# Mutating a minibinder against an antirestriction protein

The target is an antirestriction protein from Enterobacterales.

Target sequence: MMTSTMIAPTASIEITDPRQRLAFIPELFFTPQGDQLVASWLQVHSQYDGGFWRYFAVPRGISGRIDGWTEDCITRPTGYLVPPEGVYHVTMPGNYFDAEVSAEAAGIIATLMSLNRLNWQVYEMGERMAKVCQGLVDRQDALKDYISIIKHPERDLIYRAID

Starting binder sequence: MSNFDFSKYSEEEAKELLKELAKVKRRVYKELGLSKEEAKEFIKEYMEFMIKELREKLGFTNLDLPYFLNQ

In silico complex, binder last:
Amino acid sequence: MMTSTMIAPTASIEITDPRQRLAFIPELFFTPQGDQLVASWLQVHSQYDGGFWRYFAVPRGISGRIDGWTEDCITRPTGYLVPPEGVYHVTMPGNYFDAEVSAEAAGIIATLMSLNRLNWQVYEMGERMAKVCQGLVDRQDALKDYISIIKHPERDLIYRAID
Amino acid sequence: MSNFDFSKYSEEEAKELLKELAKVKRRVYKELGLSKEEAKEFIKEYMEFMIKELREKLGFTNLDLPYFLNQ
């Protein structure tokens, strides 16, 4: 059941149960390799060198004002992965990004970049994948909306990295 | 790299985990608006990949596609 008849969610929820963690990756990425895509991206773009990733689901129903005018609400499933705790020096030469970010911000950036790359790969596989592509776009958009709704302190850095 | 360690599980337990994953995938694809037949094909591809990985990495040779994918 959606949380519309209960206390509305206000933040992401860590998925800690092993069986729920197993399901998280195919739920978010549709492919069993989604966690590898995220970790590989961060390994290329930072000093990341392995470790245990935490998984965070973003519940539907999280709401707030992105622009300060109209209420926005998360209506599509989304989530993100977070690398081991620490400060990450993330570099992206193509858009001149070069900054230190928290583990959570590094994870959100890596998740968004991996969803985007996967979307292009899936798109190239043909029209049969159109609904999967739309699902990946929706997950990206919902995650972007989430960081804006909660006023994530690193939201400007995250948006710069993914631009 | 993978955060889920199938080596902690017997082949029979892995079979049950794959059934659970197939059910998750059915729900996910239904939400995306795929037809039952479209979802079945994608889930089959996913499960074939998983079975191949488990065979190669852990020697699990008796895993089969969930029954509903063979209908």
């Amino acid at each position: 059941m959606m949380t519309s008849t209960m206390i509305a969610p206000t933040a992401s929820i860590e998925i800690t149960d092993p069986r729920q963690r197993l399901a998280f990756i195919p739920e978010l990425f549709f492919t069993p390799q989604g966690d590898q895509l995220v970790a590989s991206w961060l390994q290329v773009h930072s000093q990341y060198d392995g470790g245990f990733w935490r998984y965070f689901a973003v519940p539907r129903g999280i709401s707030g004002r992105i622009d300060g005018w109209t209420e926005d609400c998360i209506t599509r499933p989304t989530g993100y992965l977070v690398p081991p705790e620490g400060v990450y020096h993330v570099t992206m030469p193509g858009n001149y990004f070069d900054a230190e970010v928290s583990a959570e911000a590094a994870g959100i950036i890596a998740t968004l970049m991996s969803l985007n790359r996967l979307n292009w790969q899936v798109y190239e596989m043909g029209e049969r994948m159109a609904k999967v592509c739309q699902g990946l776009v929706d997950r990206q958009d919902a995650l972007k909306d989430y960081i804006s709704i909660i006023k994530h302190p690193e939201r400007d850095l995250i948006y710069r990295a993914i631009d | 790299m993978s955060n889920f360690d199938f080596s902690k599980y017997s082949e029979e337990e892995a079979k049950e985990l794959l059934k659970e994953l197939a059910k998750v995938k059915r729900r996910v694809y239904k939400e995306l608006g795929l037809s039952k037949e479209e979802a079945k094909e994608f889930i089959k591809e996913y499960m074939e990949f998983m079975i191949k990985e488990l065979r190669e990495k852990l020697g699990f040779t008796n895993l089969d596609l969930p029954y509903f994918l063979n209908q």

Every structure and outcome here reflects a computed view of the interface, not a laboratory measurement.

## The binder's helices

Mutant 1 combines Tyr9Glu, Leu17Trp and Glu45Asp. In the starting design, the first incumbent, Tyr9 grazes target Pro18, Leu17 rests on target Arg19 and Leu22, and Glu45 forms a salt bridge with target Arg128. Does this mutant lose predicted affinity?

Result: Yes, a great deal, and it cannot be placed on the target with confidence. A bulky tryptophan or a shorter acid might fit poorly, but no mutation can be singled out.

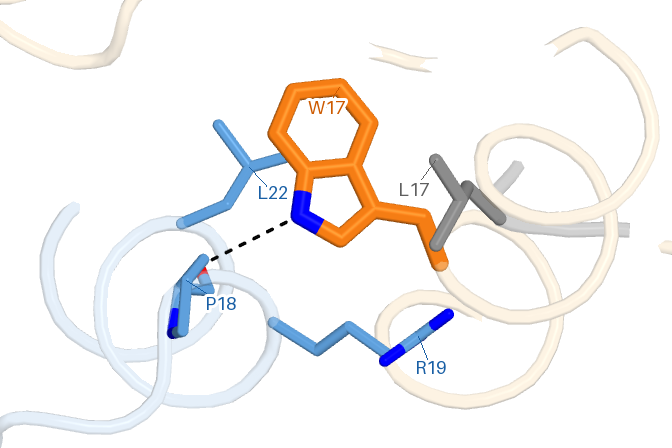
Leu17Trp beside target Pro18, Arg19 and Leu22, with the old side chain gray, the new one orange and target residues blue. Throughout, dashed lines are the polar contacts of just the one model drawn; some don't hold up in repeat predictions, and the text doesn't count them.

Mutant 2 carries Leu17Trp, Leu21Ile and Tyr29Lys. Both binder leucines lie against target Leu22, while Tyr29 brushes target Phe30 and Val132. What is the modelled binding outcome?

Result: A large reduction. Trp17 and Ile21 keep their predecessors' partners, but Lys29 has no stable contact and the binder shifts. Its Glu31 gains salt bridges to target Arg76 and Arg139, while hydrogen bonds to target Asp35 and Phe30 disappear. The reshaped first helix probably seats differently.

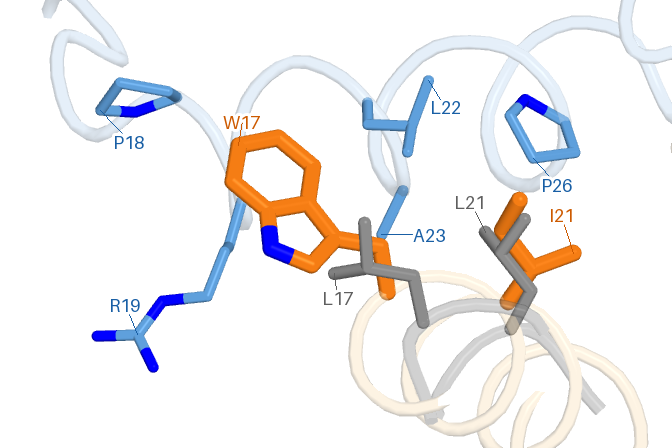
Leu17Trp and Leu21Ile near target Pro18, Arg19, Leu22, Ala23 and Pro26.

Mutant 3 is Phe42Gln, in the second helix, where the ring meets target Arg128, Met129 and Val132. Is predicted binding improved over the incumbent?

Result: No, it is on a par, and the incumbent stays. Gln42 keeps only target Met129, while binder Tyr46 gains target Phe30. An aromatic ring appears dispensable at position 42.

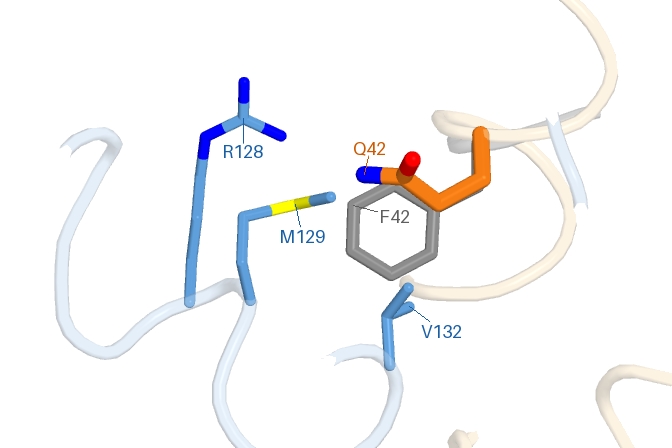
Phe42Gln beside target Arg128, Met129 and Val132.

Mutant 4 puts Lys25Tyr, Glu31Trp and Leu32Glu in the first helix. Lys25 lies on target Pro26 and hydrogen-bonds to the backbone of target Phe30, Glu31 skims target Arg60 and Pro77, and Leu32 sits against target Phe30 and Val132. What is the effect on predicted binding?

Result: Strongly negative, with no reliable placement. Burying a charge at position 32 among nonpolar groups is a plausible cause, though either new aromatic could contribute.

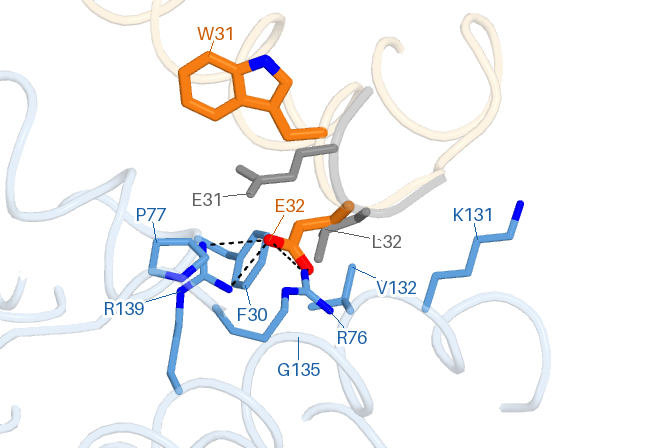
Leu32Glu and Glu31Trp with target residues including Phe30, Arg76, Pro77 and Val132.

Mutant 5 joins Glu20Asp, Phe42Asn and Ile43Val. Glu20 just reaches target Arg19, Phe42 covers the patch around target Met129, and Ile43 has no lasting target contact. Do these mutations help or harm predicted binding?

Result: They harm it badly, leaving the binding geometry uncertain. Since glutamine is tolerated at position 42, ring loss alone is an unlikely explanation. Shortening several side chains together may be too much.

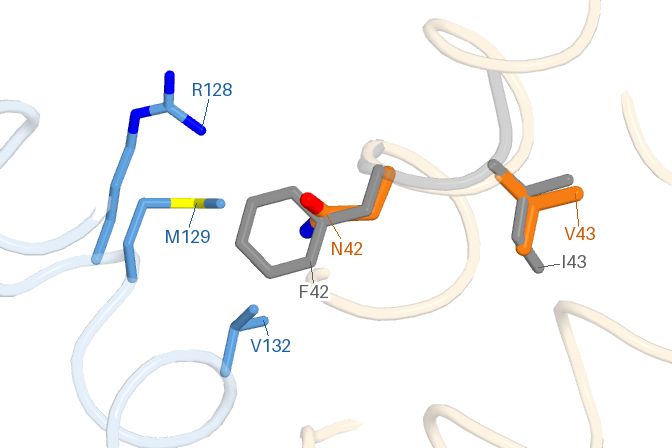
Phe42Asn and Ile43Val near target Arg128, Met129 and Val132.

## The chain ends and the helical face

Mutant 6 is Asn3Asp, in the binder's opening loop. Asn3 leans on target Trp53 and hydrogen-bonds to its backbone, while its own backbone bonds to target Asp35. Is the mutant expected to lose affinity?

Result: No, predicted affinity is preserved, though the mutation is not kept. Asp3 retains the backbone bond but loses target Trp53 and brings a like charge near target Asp35. Binder Leu21 gains target Ala23. The asparagine side chain seems to matter less than its contacts suggest.

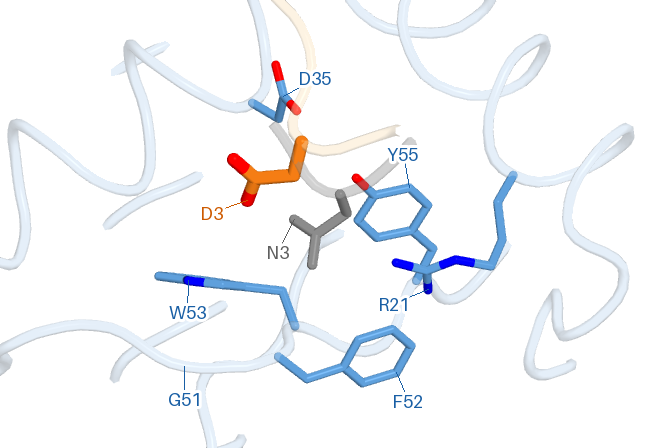
Asn3Asp among target residues including Asp35, Trp53 and Tyr55.

Mutant 7 carries Leu21Phe, Leu34Phe and Glu45Lys. Leu21 touches target Leu22, Leu34 in the loop between the helices touches target Lys131, and Glu45 pairs with target Arg128. What is the computed binding outcome?

Result: A large reduction, with no trustworthy arrangement of the complex. Lys45 would turn attraction to target Arg128 into repulsion, but that cannot be separated from the effect of the added rings.

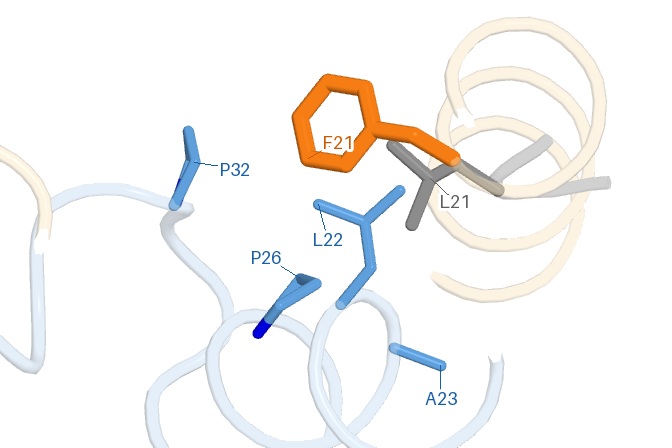
Leu21Phe near target Leu22, Ala23, Pro26 and Pro32.

Mutant 8 is Gln71Pro, at the binder's C-terminus, where glutamine has no consistent target partner. Does it improve on the incumbent's predicted binding?

Result: Yes, and it becomes the incumbent, so Pro71 is carried forward. The proline has no consistent partner either. Binder Leu21 gains target Ala23, but that also happens in mutant 6 without benefit, so the contacts do not explain the gain.

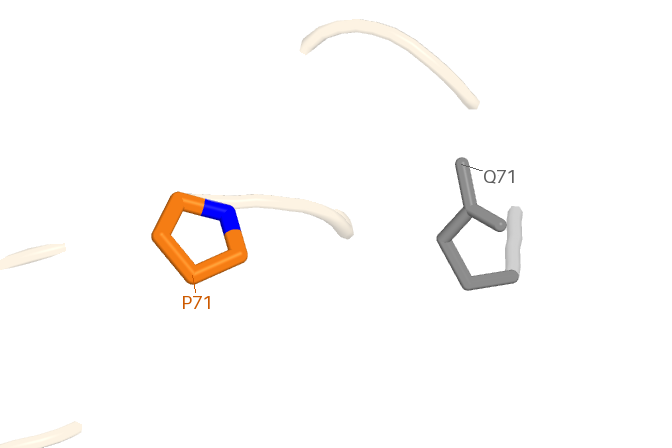
Gln71Pro, with the old binder laid onto the new pose and no target residue close enough to draw.

## The connecting loop and its surroundings

Mutant 9 combines Ser2Thr, Tyr29Phe and Leu34Phe. The Ser2 backbone hydrogen-bonds to target Asp35, Tyr29 lightly meets target Phe30 and Val132, and Leu34 lies along target Lys131. What is the effect on modelled binding?

Result: Strongly negative. Thr2 bonds to target Asp35, Phe29 grazes target Phe30, and Phe34 reaches target Val132 as well as Lys131. Binder Phe42 loses target Val132, and binder Leu21 loses target Ala23. These modest changes do not reveal which mutation is responsible.

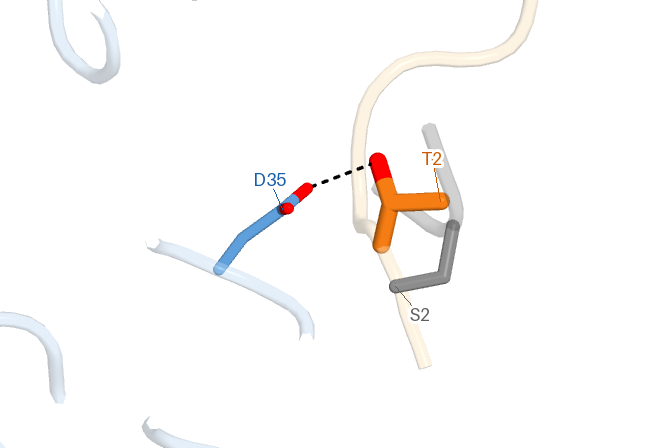
Ser2Thr beside target Asp35.

Mutant 10 pairs Ser2Thr and Leu34Phe with Phe4Val. In the incumbent, Phe4 spans target Pro18 and Leu22, while Ser2 and Leu34 meet target Asp35 and Lys131 respectively. Does this set help or harm predicted binding?

Result: It harms it greatly. Val4 keeps target Leu22 but misses Pro18, presumably for lack of reach. Thr2 holds the backbone bond, and binder Asn3 gains target Tyr55. Phe34 again takes up target Val132, with the same losses at binder Leu21 and Phe42.

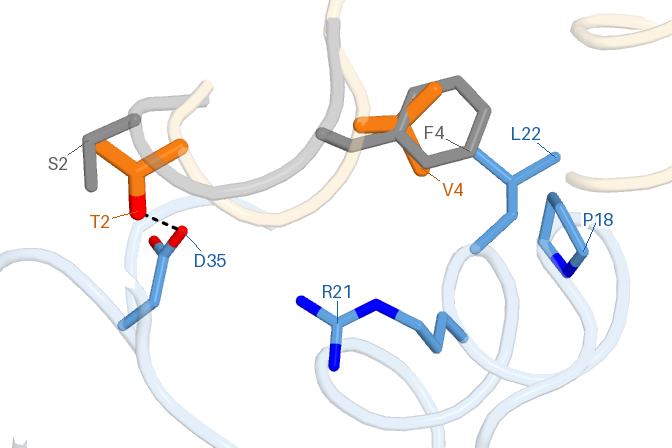
Phe4Val and Ser2Thr near target Pro18, Arg21, Leu22 and Asp35.

Mutant 11 is Leu34Phe alone, replacing the leucine against target Lys131. Does it lose predicted affinity?

Result: Yes, heavily. Phe34 contacts target Lys131 and Val132, while binder Phe42 and Leu21 again give up target Val132 and Ala23 respectively. This mutation could by itself account for mutants 9 and 10. The larger ring may disturb how the incumbent's helices, with their present side chains, settle on the target.

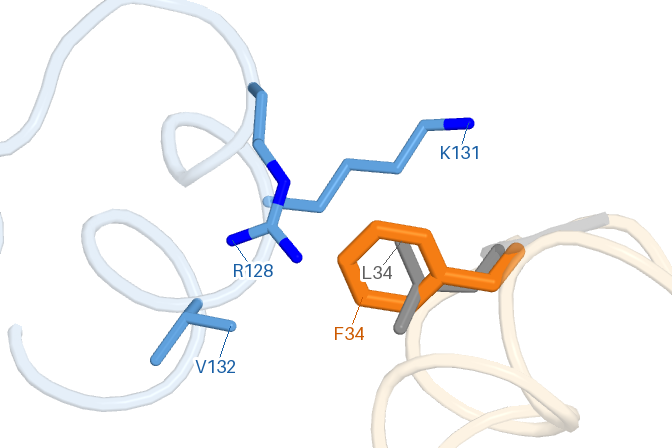
Leu34Phe beside target Arg128, Lys131 and Val132.

Mutant 12 carries Leu21Ala, Phe42Trp and Met50Leu. Leu21 nestles among target Leu22, Ala23 and Pro26, Phe42 meets target Arg128, Met129 and Val132, and Met50 touches target Pro32. What is the expected binding outcome?

Result: A large reduction, and no dependable placement. Alanine may leave a gap in the nonpolar packing, and tryptophan may crowd its site, but neither is tested alone.

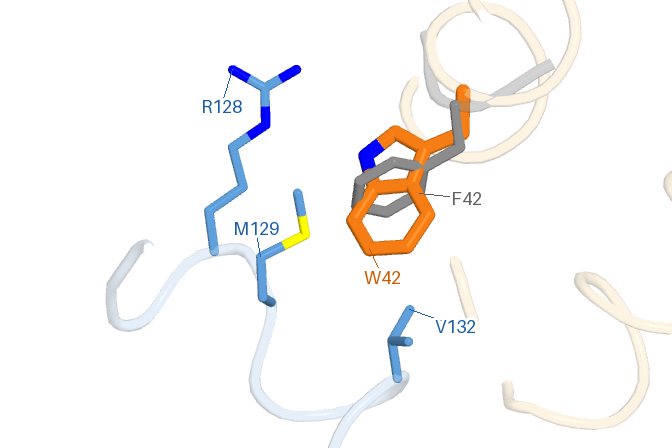
Phe42Trp beside target Arg128, Met129 and Val132.

Mutant 13 joins Leu17Arg, Leu34Trp and Tyr46Leu. Leu17 contacts target Arg19 and Leu22, Leu34 contacts target Lys131, and Tyr46 in the second helix lies across target Pro26, Thr31 and Pro32. Is modelled binding better than the incumbent's?

Result: No, it declines sharply, and the binder moves. Arg17 only grazes target Leu22, Trp34 settles on target Met129 and Val132, and Leu46 skims target Thr31, Leu118 and Met125. Binder Phe4 slides from target Pro18 toward Ile25 and Pro26, and binder Leu21 leaves target Leu22 and Ala23. Together the mutations seem to put the nonpolar surfaces out of register.

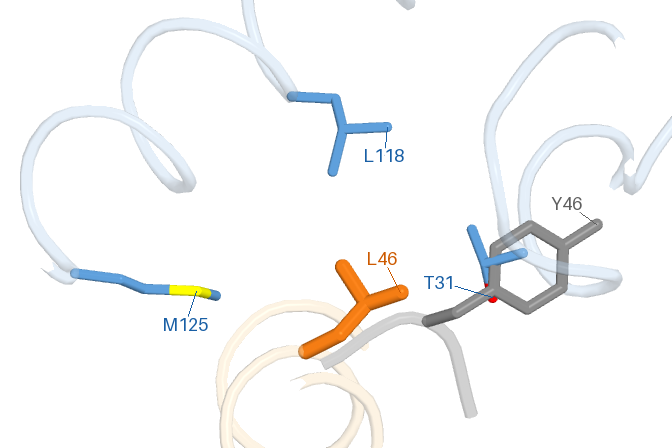
Tyr46Leu near target Thr31, Leu118 and Met125, with the old binder laid onto the new pose.

Mutant 14 combines Lys25Val, Tyr29Phe and Leu34Phe. Lys25 touches target Pro26 and bonds to the backbone of target Phe30, Tyr29 brushes target Phe30 and Val132, and Leu34 rests on target Lys131. What is the effect on predicted binding?

Result: Positive. All three mutations pass into the new incumbent. Val25 keeps target Pro26 without the hydrogen bond, Phe29 now sits against target Phe30, and Phe34 covers target Lys131 and Val132. Binder Tyr46 and Asn3 gain packing on target Phe30 and Asp35 respectively, while binder Leu17, Leu21 and Phe42 lose target Leu22, Ala23 and Arg128 in that order.

Mutant 9 has the same two phenylalanines and fares far worse, which points toward Val25. A compact nonpolar residue there may let the rings close around target Phe30. However, mutant 9 also carries Ser2Thr, and Lys25Val is not tested alone, so the credit belongs to the combination.

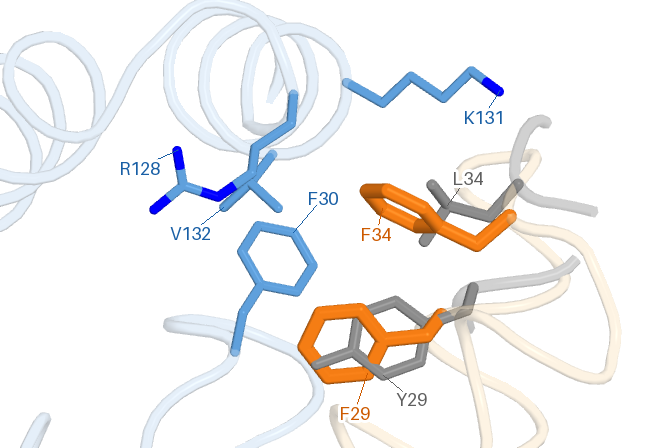
Leu34Phe and Tyr29Phe with target Phe30, Arg128, Lys131 and Val132.

## The tails and the second helix

Mutant 15 is Met1Asp, at the binder's N-terminus, where methionine has only glancing contact with target Asp35. Does it help or harm predicted binding?

Result: Neither, really, and it is not kept. Asp1 brushes target Gly51 instead. So marginal a position probably contributes little with either side chain.

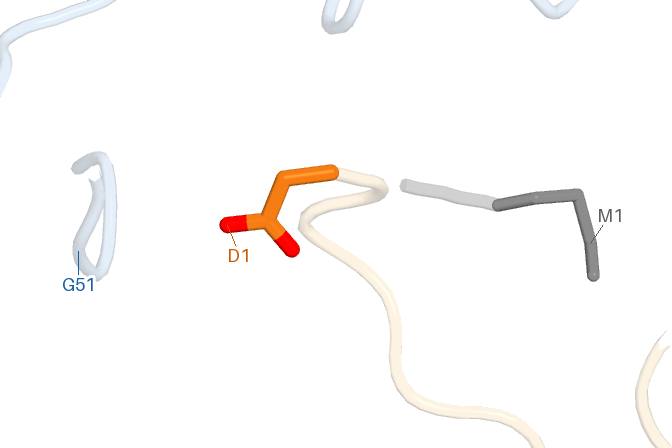
Met1Asp near target Gly51, with the old binder laid onto the new pose.

Mutant 16 is Tyr46Val. The incumbent's tyrosine stretches over target Pro26, Phe30, Thr31 and Pro32. Does the mutant lose computed affinity?

Result: Yes, affinity is predicted to fall. Val46 reaches only target Pro32. Binder Met50 picks up that proline too, but binder Val25 loses target Pro26. Aromatic faces pack well against proline rings, and valine is probably too small to bridge this surface.

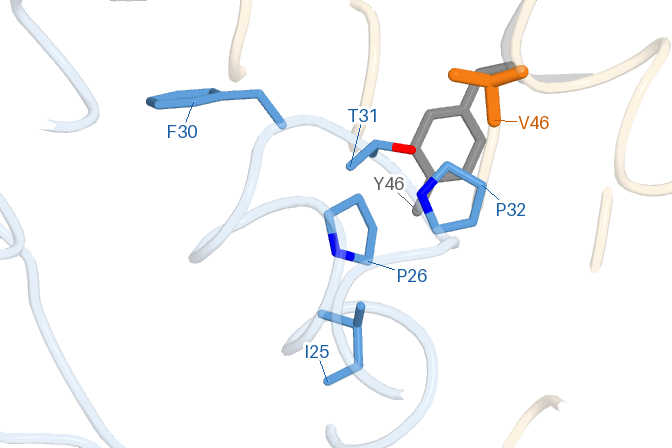
Tyr46Val with target Ile25, Pro26, Phe30, Thr31 and Pro32.

Mutant 17 is Asn62Gly, in the binder's C-terminal loop, where asparagine makes no persistent target contact. Is predicted binding improved relative to the incumbent?

Result: No, it is about level, and the incumbent stays. Gly62 also lacks a stable target partner, and any added flexibility appears to be tolerated.

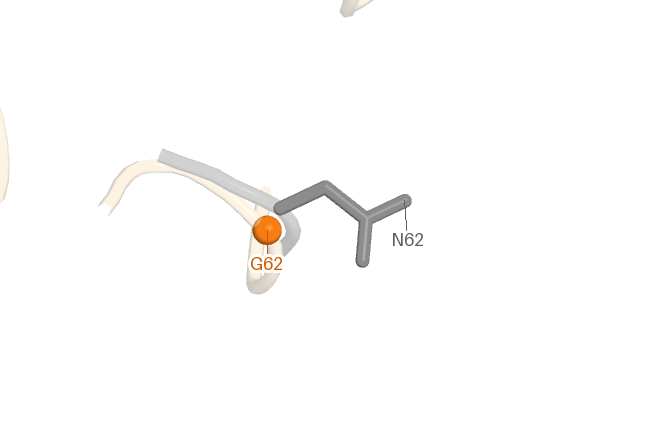
Asn62Gly, with no target residue near enough to draw.

Mutant 18 carries Phe6Lys, Tyr46Phe and Phe49His. Phe6 lies on target Leu22, Tyr46 covers the surface between target Pro26 and Pro32, and Phe49 meets target Pro32 and Gln33. What is the effect on expected binding?

Result: Strongly negative. Phe46 keeps the tyrosine's partners except target Phe30, and His49 retains its packing and adds a hydrogen bond to target Gln33. Lys6 disengages, however, and binder Asn3 and Phe4 lose target Asp35 and Pro18 respectively. Loosening of the opening loop by a charged residue is a likely cause, though it is not isolated.

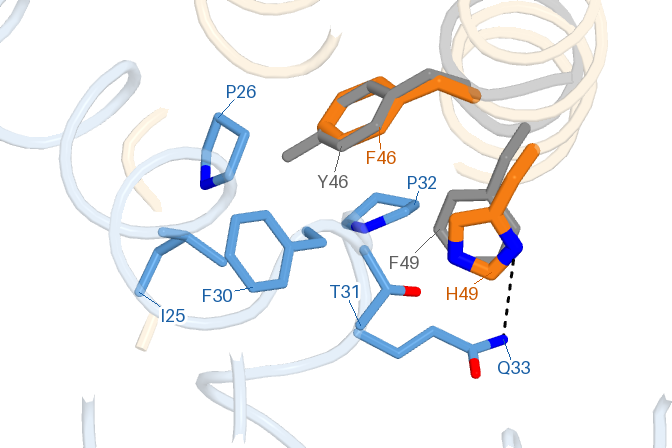
Tyr46Phe and Phe49His with target residues including Pro26, Phe30, Pro32 and Gln33.

Mutant 19 combines Phe4Tyr, Glu20Arg and Tyr46His. Phe4 touches target Pro18 and Leu22, Glu20 grazes target Arg19, and Tyr46 spans target Pro26, Phe30, Thr31 and Pro32. Do the mutations help or harm modelled binding?

Result: They harm it. Tyr4 keeps only target Leu22, Arg20 puts a positive charge beside target Arg19, and His46 holds only target Thr31 and Pro32. Binder Leu21 and Val25 both lose target Pro26. Repulsion and thinner packing may each contribute.

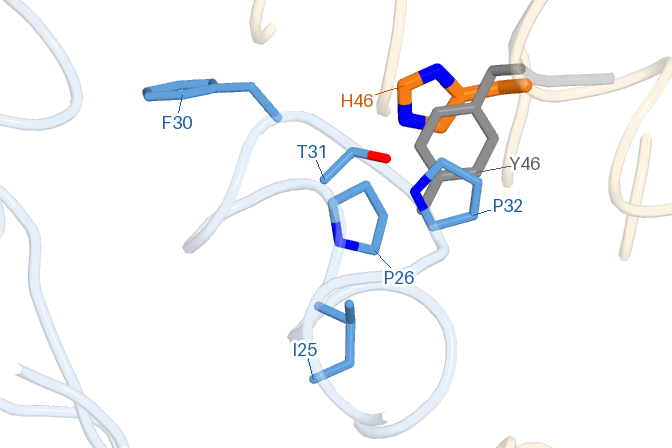
Tyr46His with target Ile25, Pro26, Phe30, Thr31 and Pro32.

## The whole interface

The best design is mutant 14, which carries Lys25Val, Tyr29Phe, Leu34Phe and Gln71Pro. It is predicted to bind far better than the starting design, with a confidently modelled interface.

Final binder sequence: MSNFDFSKYSEEEAKELLKELAKVVRRVFKELGFSKEEAKEFIKEYMEFMIKELREKLGFTNLDLPYFLNP

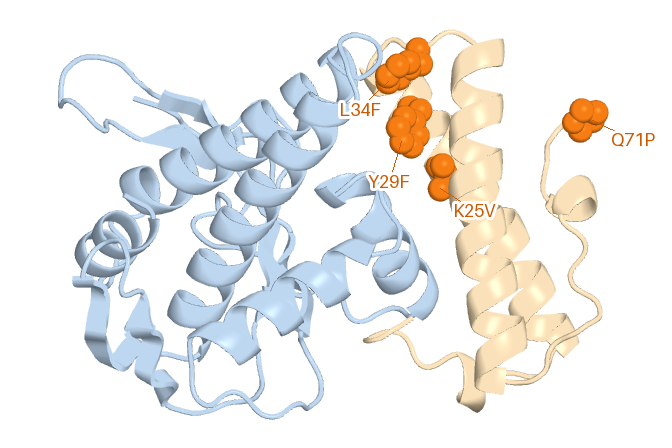
The final complex, with the target pale blue, the binder pale orange and side chains that differ from the start as orange spheres.

The predictions favor a closely fitted nonpolar face over target Leu22, Pro26, Phe30, Pro32 and Val132. Binder Phe4, Phe6 and Leu21 cover the leucine, Val25 and Val28 meet target Pro26, and Phe29 and Leu32 adjoin target Phe30. A large aromatic is favored at binder position 46, with Phe49 alongside on target Pro32. Binder Phe34 is favored only in the company of Val25 and Phe29.

Polar contacts border this face. Binder Ser2 and Asn3 bond to target Asp35, binder Arg27 pairs with target Glu27, and the backbone of binder Gly33 bonds to target Lys131. Binder positions 1, 3 and 62 tolerate the substitutions tried, and position 42 accepts glutamine.

The predictions argue most directly against shrinking binder Tyr46 or introducing Leu34Phe alone. Less certainly, because the evidence comes from combined mutations, they disfavor charges at nonpolar binder positions 6, 17 and 32, reshaping binder Leu17 or Leu21, and placing positive residues opposite target Arg19 or Arg128.